Client: The target is the aromatic-ring-hydroxylating dioxygenase subunit beta from Gammaproteobacteria.

Target sequence: MSRAGLLAAGSELLYREGYYLDRQQWQDWLALYTTDCELWAPSWIGEHRQITDPQSEISLLYLAGHGRLLERVERFVSGASPASVPLPRTCHQVSNILLLDHAQGRMTLHSAFRVDYFHQKKTGAFFGHYEHRLVAHGEAWRIAGKRITLMNDFIPTVLDLYHV

Starting minibinder sequence: SRKIRLFKEFIRKDLKPFTTEKMIERQVGFVERNAGGDIDVLVETVKLNVGNDAEVTRAFEKAIEKLQ

The two are predicted to dock like this:
């Protein structure tokens, strides 16, 4: 597949991710991820450094494996998380998508994002950059890794899957 | 603030039996960096991201009750 074809396919997947999250189509969103996926928003240690080891350091959001994504979705859908009652309205925007690297059946994308949300009469936003590691699955692509570099200095509300 | 200081003291002293020294320092650093004035956001974020250890989770819940 050409570089342009890879970029087009990868971009479509990133747009579909935001589309499913905004529409609360949780099963369609979960189906985008591989079994051994990793979703990670590292926390900031200082002005210029983030944590490097999600196993020993507290992240803003860290979920390793498809089962952990499912558990997290079940948690906020059930109303067990007070921050998710009601779920916020969200609008995901992704842009400046760059194909950083690719090999047979793999590609890495960099992008900018902004997610505006409305919750309990308040408007807010999360913004920053994504790095997506995608792997081929038949004629489709799936997310093996989503790294979220959040540019908010501190989180204005509890960060969850629908914010990123 | 006073609540943030007490929460850091809890992390340093009361979680020691349940986690590593490295993890304690990272949790304190997390509290310091993300203590933007809303203790409830900070506490809930820690609860959601400290993993599945029931004793650690319960210890955090008890500490939160004392800060309320």
């Amino acid at each position: 597949m050409s570089r342009a074809g890879l970029l087009a396919a990868g971009s479509e997947l990133l747009y579909r991710e935001g589309y499913y999250l905004d529409r609360q189509q949780w099963q369609d969103w979960l189906a985008l991820y591989t079994t051994d996926c990793e979703l990670w928003a590292p926390s900031w240690i200082g002005e210029h450094r983030q944590i490097t080891d999600p196993q020993s350091e507290i992240s803003l959001l860290y979920l390793a494996g498809h089962g952990r994504l499912l558990e997290r979705v079940e948690r906020f859908v059930s109303g067990a998380s007070p921050a998710s009652v009601p779920l916020p309205r969200t609008c995901h925007q992704v842009s400046n998508i760059l194909l950083l690297d690719h090999a047979q059946g793999r590609m890495t994308l960099h992008s900018a994002f902004r997610v505006d949300y409305f919750h309990q009469k308040k408007t807010g936003a999360f913004f920053g950059h994504y790095e997506h590691r995608l792997v081929a699955h038949g004629e489709a692509w799936r997310i093996a890794g989503k790294r979220i570099t959040l540019m908010n200095d501190f989180i204005p509300t509890v960060l969850d899957l629908y914010h990123v | 603030s006073r609540k943030i200081r007490l929460f850091k003291e809890f992390i340093r002293k009361d979680l020691k039996p349940f986690t590593t020294e490295k993890m304690i320092e990272r949790q304190v650093g997390f509290v310091e960096r993300n203590a933007g004035g809303d203790i409830d956001v900070l506490v809930e974020t820690v609860k959601l991201n400290v993993g599945n250890d029931a004793e650690v989770t319960r210890a955090f819940e008890k500490a939160i009750e004392k800060l309320q």

Consultant: All structures and binding outcomes here are computed predictions, not laboratory measurements.

Client: The first candidate changes the binder's glutamate 44 to valine, in helix 3. How does it fare?

Consultant: It is expected to hurt. Glu44 rests against the target's Val158, and with valine the binder has no reliable predicted placement. A short, uncharged side chain may suit this spot poorly, so the starting design remains the baseline.

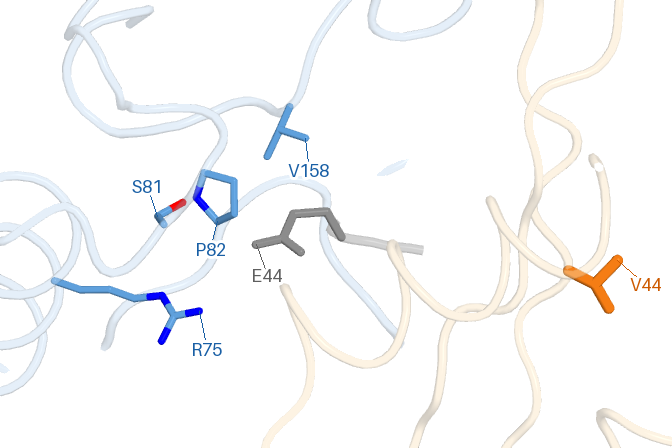
Glutamate 44 to valine, overlaid on the baseline pose, with the old side chain gray, the new one orange and target residues Arg75, Ser81, Pro82 and Val158 blue. Here and below, any dashes link polar atoms that lie close in one sampled model; the discussion ignores those that don't recur across predictions.

Client: What about asparagine 49 to glutamate, in the same helix?

Consultant: That change is expected to hurt. Asn49 hydrogen bonds to the target backbone at Leu60 and Tyr62, while glutamate leaves the pose uncertain. An amide both donates and accepts hydrogen bonds, so a carboxylate, which only accepts, is probably a poor substitute.

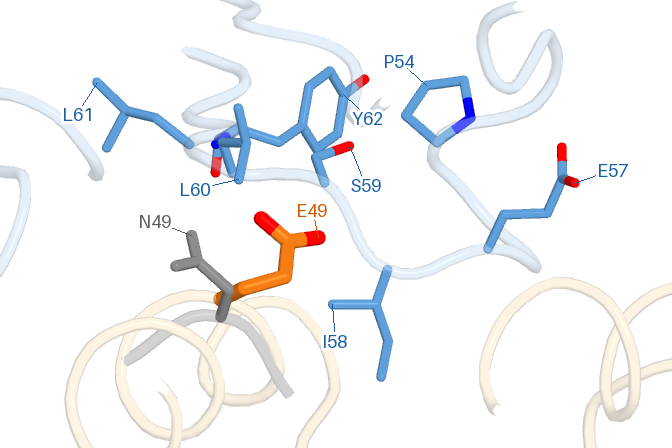
Asparagine 49 to glutamate, beside the target stretch from Glu57 to Tyr62.

Client: And leucine 48 to isoleucine, next door?

Consultant: Isoleucine is expected to hurt. Leu48 lies against the target's helical Arg72 and Arg75, and its replacement yields no dependable complex. Branching closer to the backbone may fit this helix position less well.

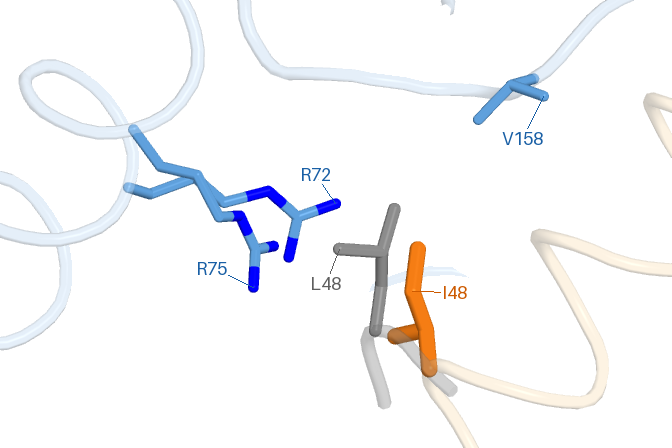
Leucine 48 to isoleucine, with target Arg72, Arg75 and Val158.

Client: In helix 2, how does arginine 26 to tyrosine do?

Consultant: It is expected to hurt binding. Arg26 leans on the target's Glu57 and forms a salt bridge with it. Tyrosine gives up that charge for a bulky ring that may be hard to accommodate, and no convincing pose emerges.

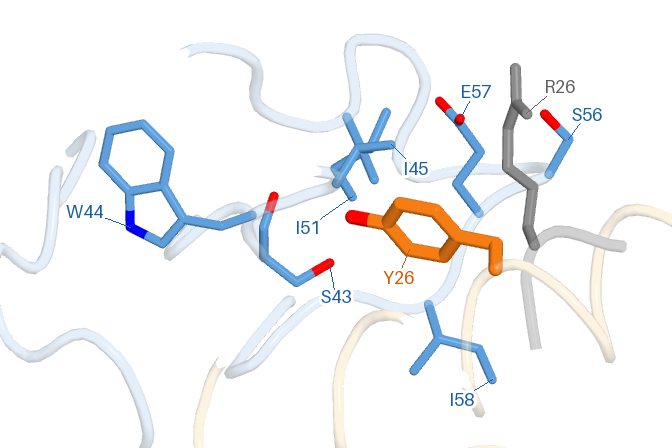
Arginine 26 to tyrosine, overlaid on the baseline pose near target Ser56, Glu57 and Ile58.

Client: What does phenylalanine 30 to valine do, one turn along?

Consultant: Expect it to hurt. Phe30 sits against the target's Ser43, Ile58 and Leu60. Valine is probably too small to cover that largely hydrophobic patch, and the binder's placement becomes doubtful.

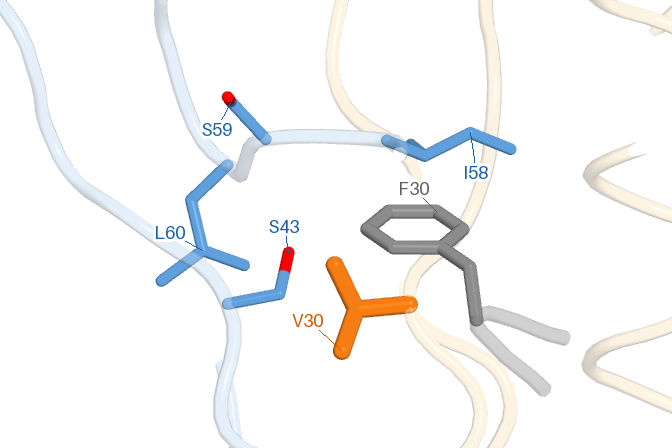
Phenylalanine 30 to valine, with target Ser43, Ile58 and Leu60.

Client: How about asparagine 49 to tyrosine?

Consultant: This too is expected to hurt, and no trustworthy pose results. As with glutamate, the likely cost is losing a compact amide matched to the target backbone at Leu60 and Tyr62.

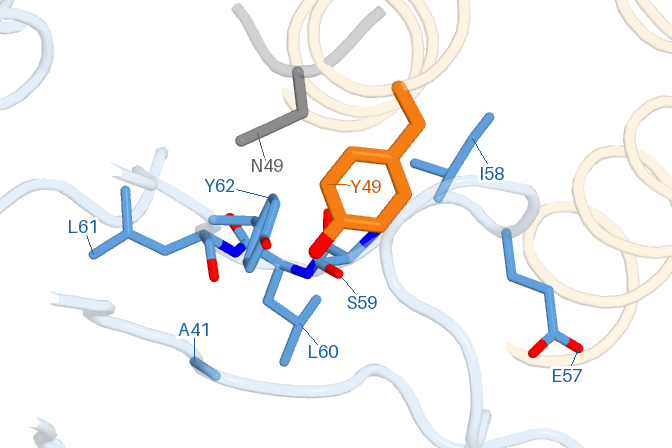
Asparagine 49 to tyrosine, overlaid on the baseline pose near target Leu60, Leu61 and Tyr62.

Client: What happens with glycine 37 to tryptophan, in the loop between these helices?

Consultant: It is expected to help, and becomes the baseline. Gly37 makes no lasting contact, whereas Trp37 settles against the target's Leu60, Phe154 and Ile155. Burying this hydrophobic surface plausibly explains the gain. The pose also shifts: binder Asn49 now meets target Ile58 and hydrogen bonds to the Ser59 backbone. Meanwhile, binder Arg26 stops resting on target Glu57, and binder Arg33 lets go of target Gly46.

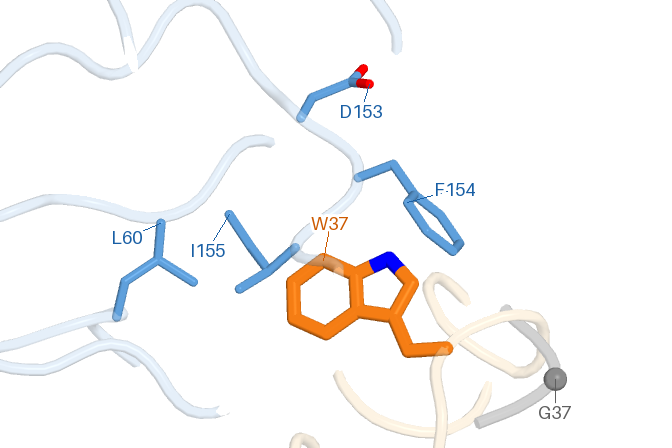
Glycine 37 to tryptophan, with the old binder overlaid on the new pose near target Leu60, Phe154 and Ile155.

Client: And lysine 47 to tryptophan, in helix 3?

Consultant: That is expected to help, so the baseline now carries both tryptophans. Lys47 holds a positive charge near the target's Arg75. Trp47 only grazes that arginine, suggesting that relief from repulsion matters more than new packing. Binder Asn52 also gains a hydrogen bond to target Glu71.

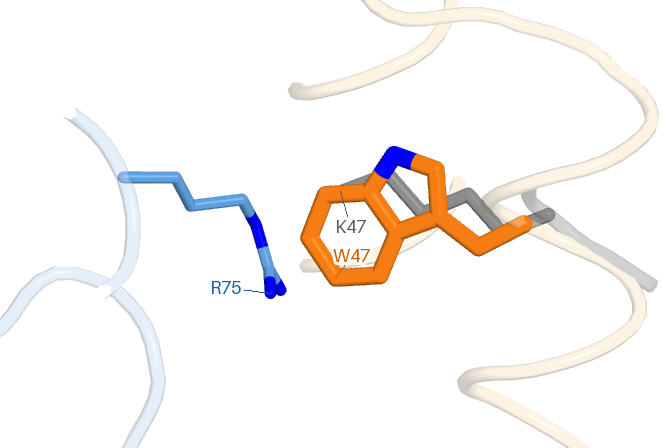
Lysine 47 to tryptophan, beside target Arg75.

Client: How does methionine 23 to histidine fare, in helix 2?

Consultant: Histidine is expected to hurt. Both side chains touch the target's loop residue Ser56, and binder Arg26 gains contact there too. However, binder Phe30 parts from target Leu60, which may outweigh that addition.

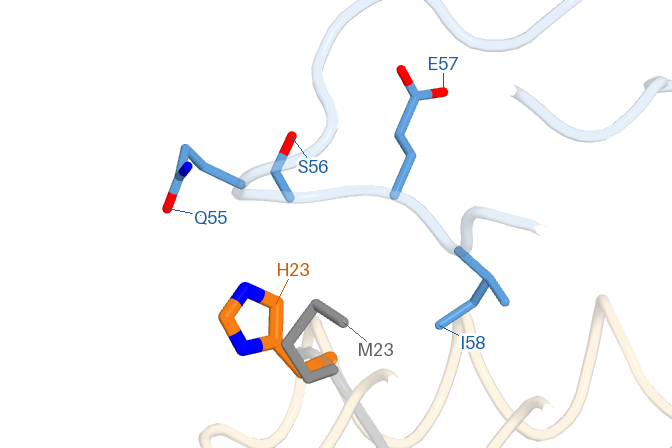
Methionine 23 to histidine, beside target Gln55 through Ile58.

Client: What about glutamate 44 to glycine?

Consultant: It is expected to hurt badly. In the current baseline, Glu44 forms a salt bridge with target Arg75 as well as touching Val158. Glycine loses the bridge, hardly reaches the valine and may loosen the helix. Binder Leu48 and Asn52 also lose target Leu61 and Glu71, respectively, although binder Arg26 gains a salt bridge with target Glu57.

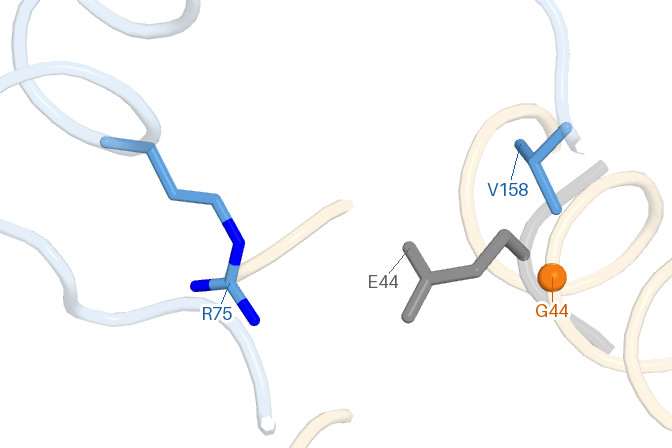
Glutamate 44 to glycine, with target Arg75 and Val158.

Client: And methionine 23 to valine?

Consultant: Valine is expected to hurt a great deal. Unlike Met23 on target Ser56, it keeps no steady contact. Binder Arg26 hydrogen bonds to that serine and binder Trp47 leans onto target Arg75, but binder Phe30 again loses target Leu60. Methionine's flexible reach may seat helix 2 better than either replacement.

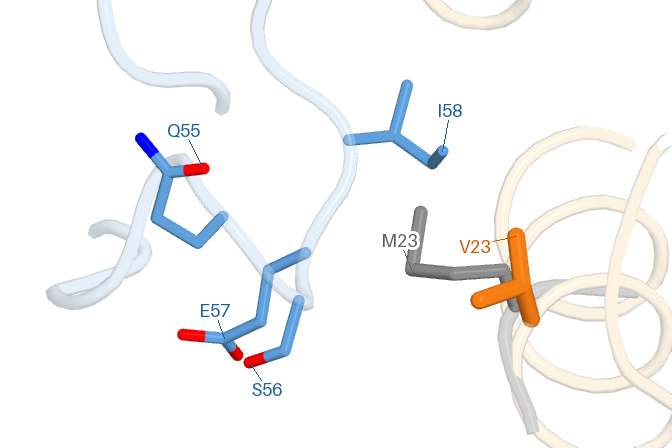
Methionine 23 to valine, beside target Gln55 through Ile58.

Client: What comes of tryptophan 47 to arginine?

Consultant: The change is expected to hurt. Arginine lies more fully against target Arg75 than tryptophan does, and binder Glu44 gains a salt bridge with target Arg72. Yet like charges are neighbours again, as with lysine, which supports the repulsion explanation.

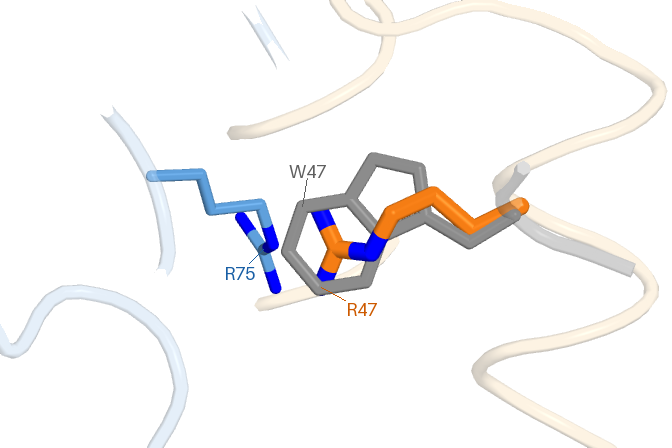
Tryptophan 47 to arginine, beside target Arg75.

Client: How about valine 41 to aspartate, in helix 3?

Consultant: Expect that to hurt severely. Val41 nestles against the target's loop residues Ile155, Thr157 and Val158, and aspartate leaves no credible pose. Burying a charge against this mostly nonpolar surface is probably costly.

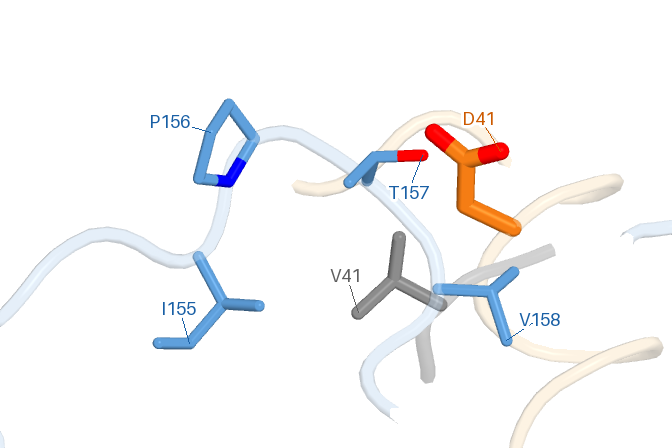
Valine 41 to aspartate, beside target Ile155 through Val158.

Client: What does glutamate 44 to valine do on this baseline?

Consultant: Here it is expected to hurt greatly. Valine keeps the contact with target Val158 but cannot pair with Arg75, so packing alone seems insufficient. As with glycine, contacts with target Leu61 and Glu71 also disappear.

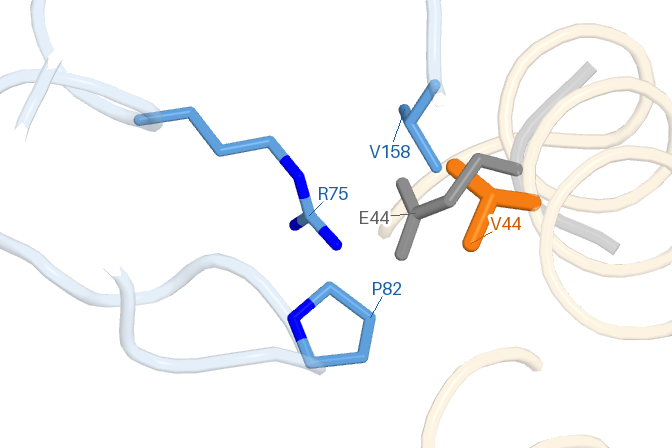
Glutamate 44 to valine, with target Arg75, Pro82 and Val158.

Client: And glutamate 44 to isoleucine?

Consultant: Isoleucine is also expected to hurt sharply, leaving the binder's position unresolved. Every replacement at this site removes the negative charge facing target Arg75, the likeliest common cause.

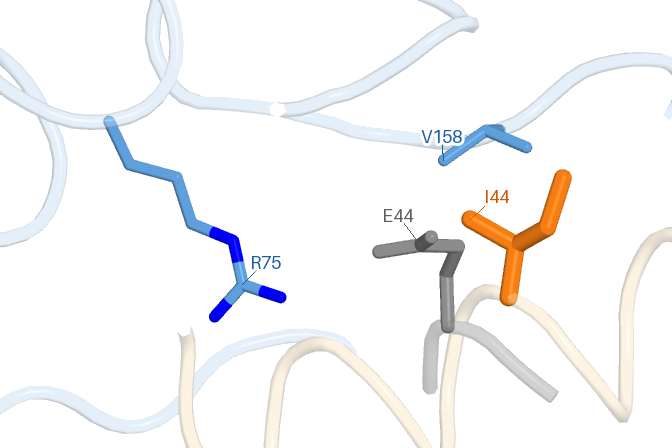
Glutamate 44 to isoleucine, with target Arg75 and Val158.

Client: Back in the loop, what about tryptophan 37 to histidine?

Consultant: It is expected to hurt substantially, and gives no reliable pose. The smaller, more polar ring presumably cannot replace tryptophan across the target's Leu60, Phe154 and Ile155.

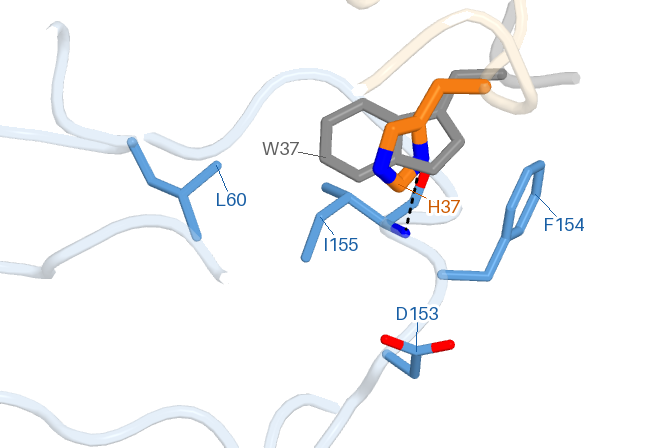
Tryptophan 37 to histidine, with target Leu60, Phe154 and Ile155.

Client: How does glutamine 27 to alanine do, in helix 2?

Consultant: Alanine is expected to help, and joins the baseline. It touches target Ile58, as glutamine does, while binder Lys22, Met23 and Arg26 gain contact with target Ser56, Ile58 and Glu57, respectively. A small side chain that favors helices may let its neighbours approach the target loop.

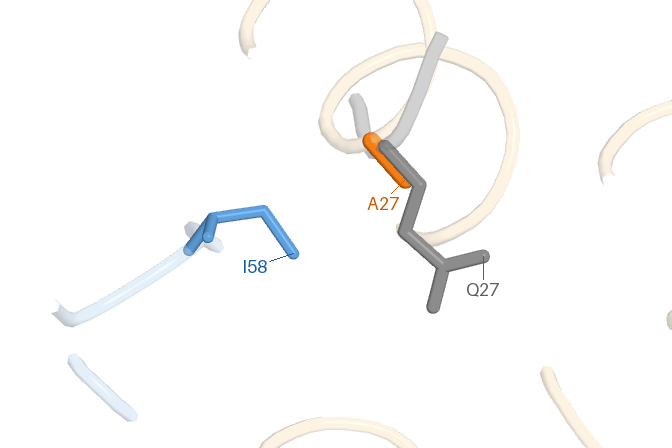
Glutamine 27 to alanine, beside target Ile58.

Client: And arginine 26 to serine?

Consultant: This is expected to help, and is carried forward. Serine gives up the salt bridge with target Glu57 but still rests against that residue, and it hydrogen bonds to the target's Ile58 backbone. Binder Arg33 also bonds to the backbone of target Trp44. These gains apparently outweigh the contacts that binder Val41, Leu48 and Asn52 lose with target Ile155, Leu61 and Glu71. Taken with tyrosine, this suggests a small polar residue fits here.

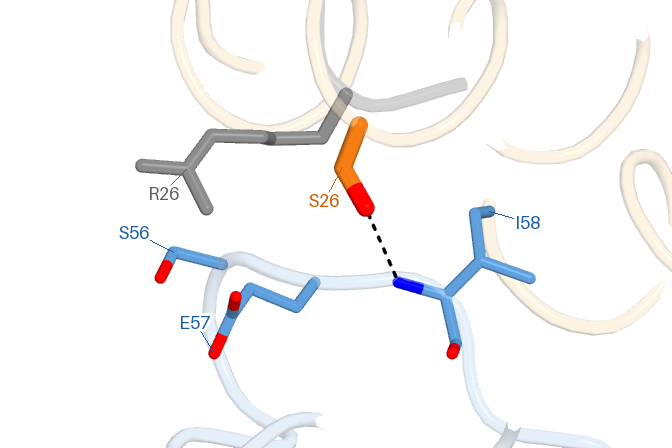
Arginine 26 to serine, with target Ser56, Glu57 and Ile58.

Client: What about leucine 48 to phenylalanine?

Consultant: It is expected to be about neutral, so leucine stays. By now Leu48 only brushes the target's Arg72, Arg75 and Val158. Phenylalanine rests on Arg72, and binder Val41 regains target Ile155. The contacts do not explain why no benefit follows.

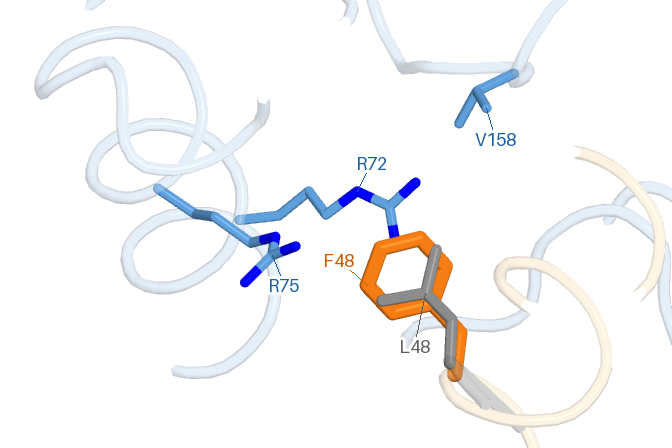
Leucine 48 to phenylalanine, with target Arg72, Arg75 and Val158.

Client: Which candidate is best overall?

Consultant: The one combining glycine 37 to tryptophan, lysine 47 to tryptophan, glutamine 27 to alanine and arginine 26 to serine. It is predicted to bind far better than the start, with a confidently modelled interface.

Its sequence: SRKIRLFKEFIRKDLKPFTTEKMIESAVGFVERNAGWDIDVLVETVWLNVGNDAEVTRAFEKAIEKLQ

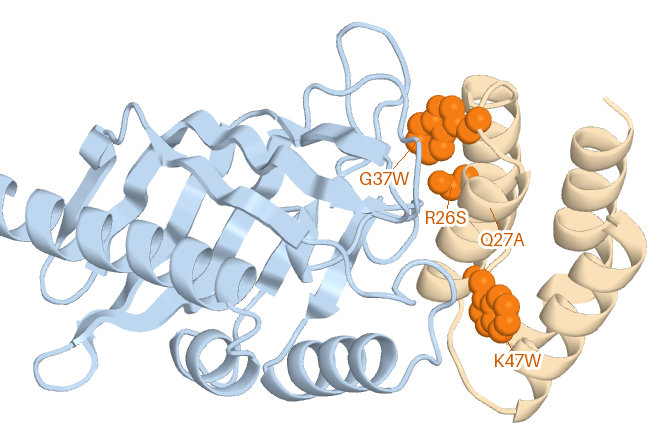
The whole final complex, with the target pale blue, the binder pale orange and side chains that differ from the start as orange spheres.

Client: So what does this target want from a binder?

Consultant: The predictions favor large aromatics over its hydrophobic surface: binder Phe30 against target Ile58 and Leu60, and binder Trp37 against target Leu60, Phe154 and Ile155. Facing the target loop from Ser56 to Ile58, they favor the binder's flexible Met23, a small polar Ser26 and a compact Ala27. Further along that helix, Arg33 hydrogen bonds to the target backbone at Trp44 and Ile45, though no candidate tests it.

In helix 3, they favor nonpolar Val41 against target Thr157 and Val158, negatively charged Glu44 paired with target Arg75, and the amide of Asn49 bonded to the target's Ser59 backbone. At binder position 47, uncharged tryptophan is preferred.

On the binder, they argue against positive charge at 47, negative charge at 41, losing the charge at 44, shrinking the aromatics at 30 and 37, and replacing Met23 or Asn49. Tyrosine at 26 and isoleucine at 48 are also expected to hurt.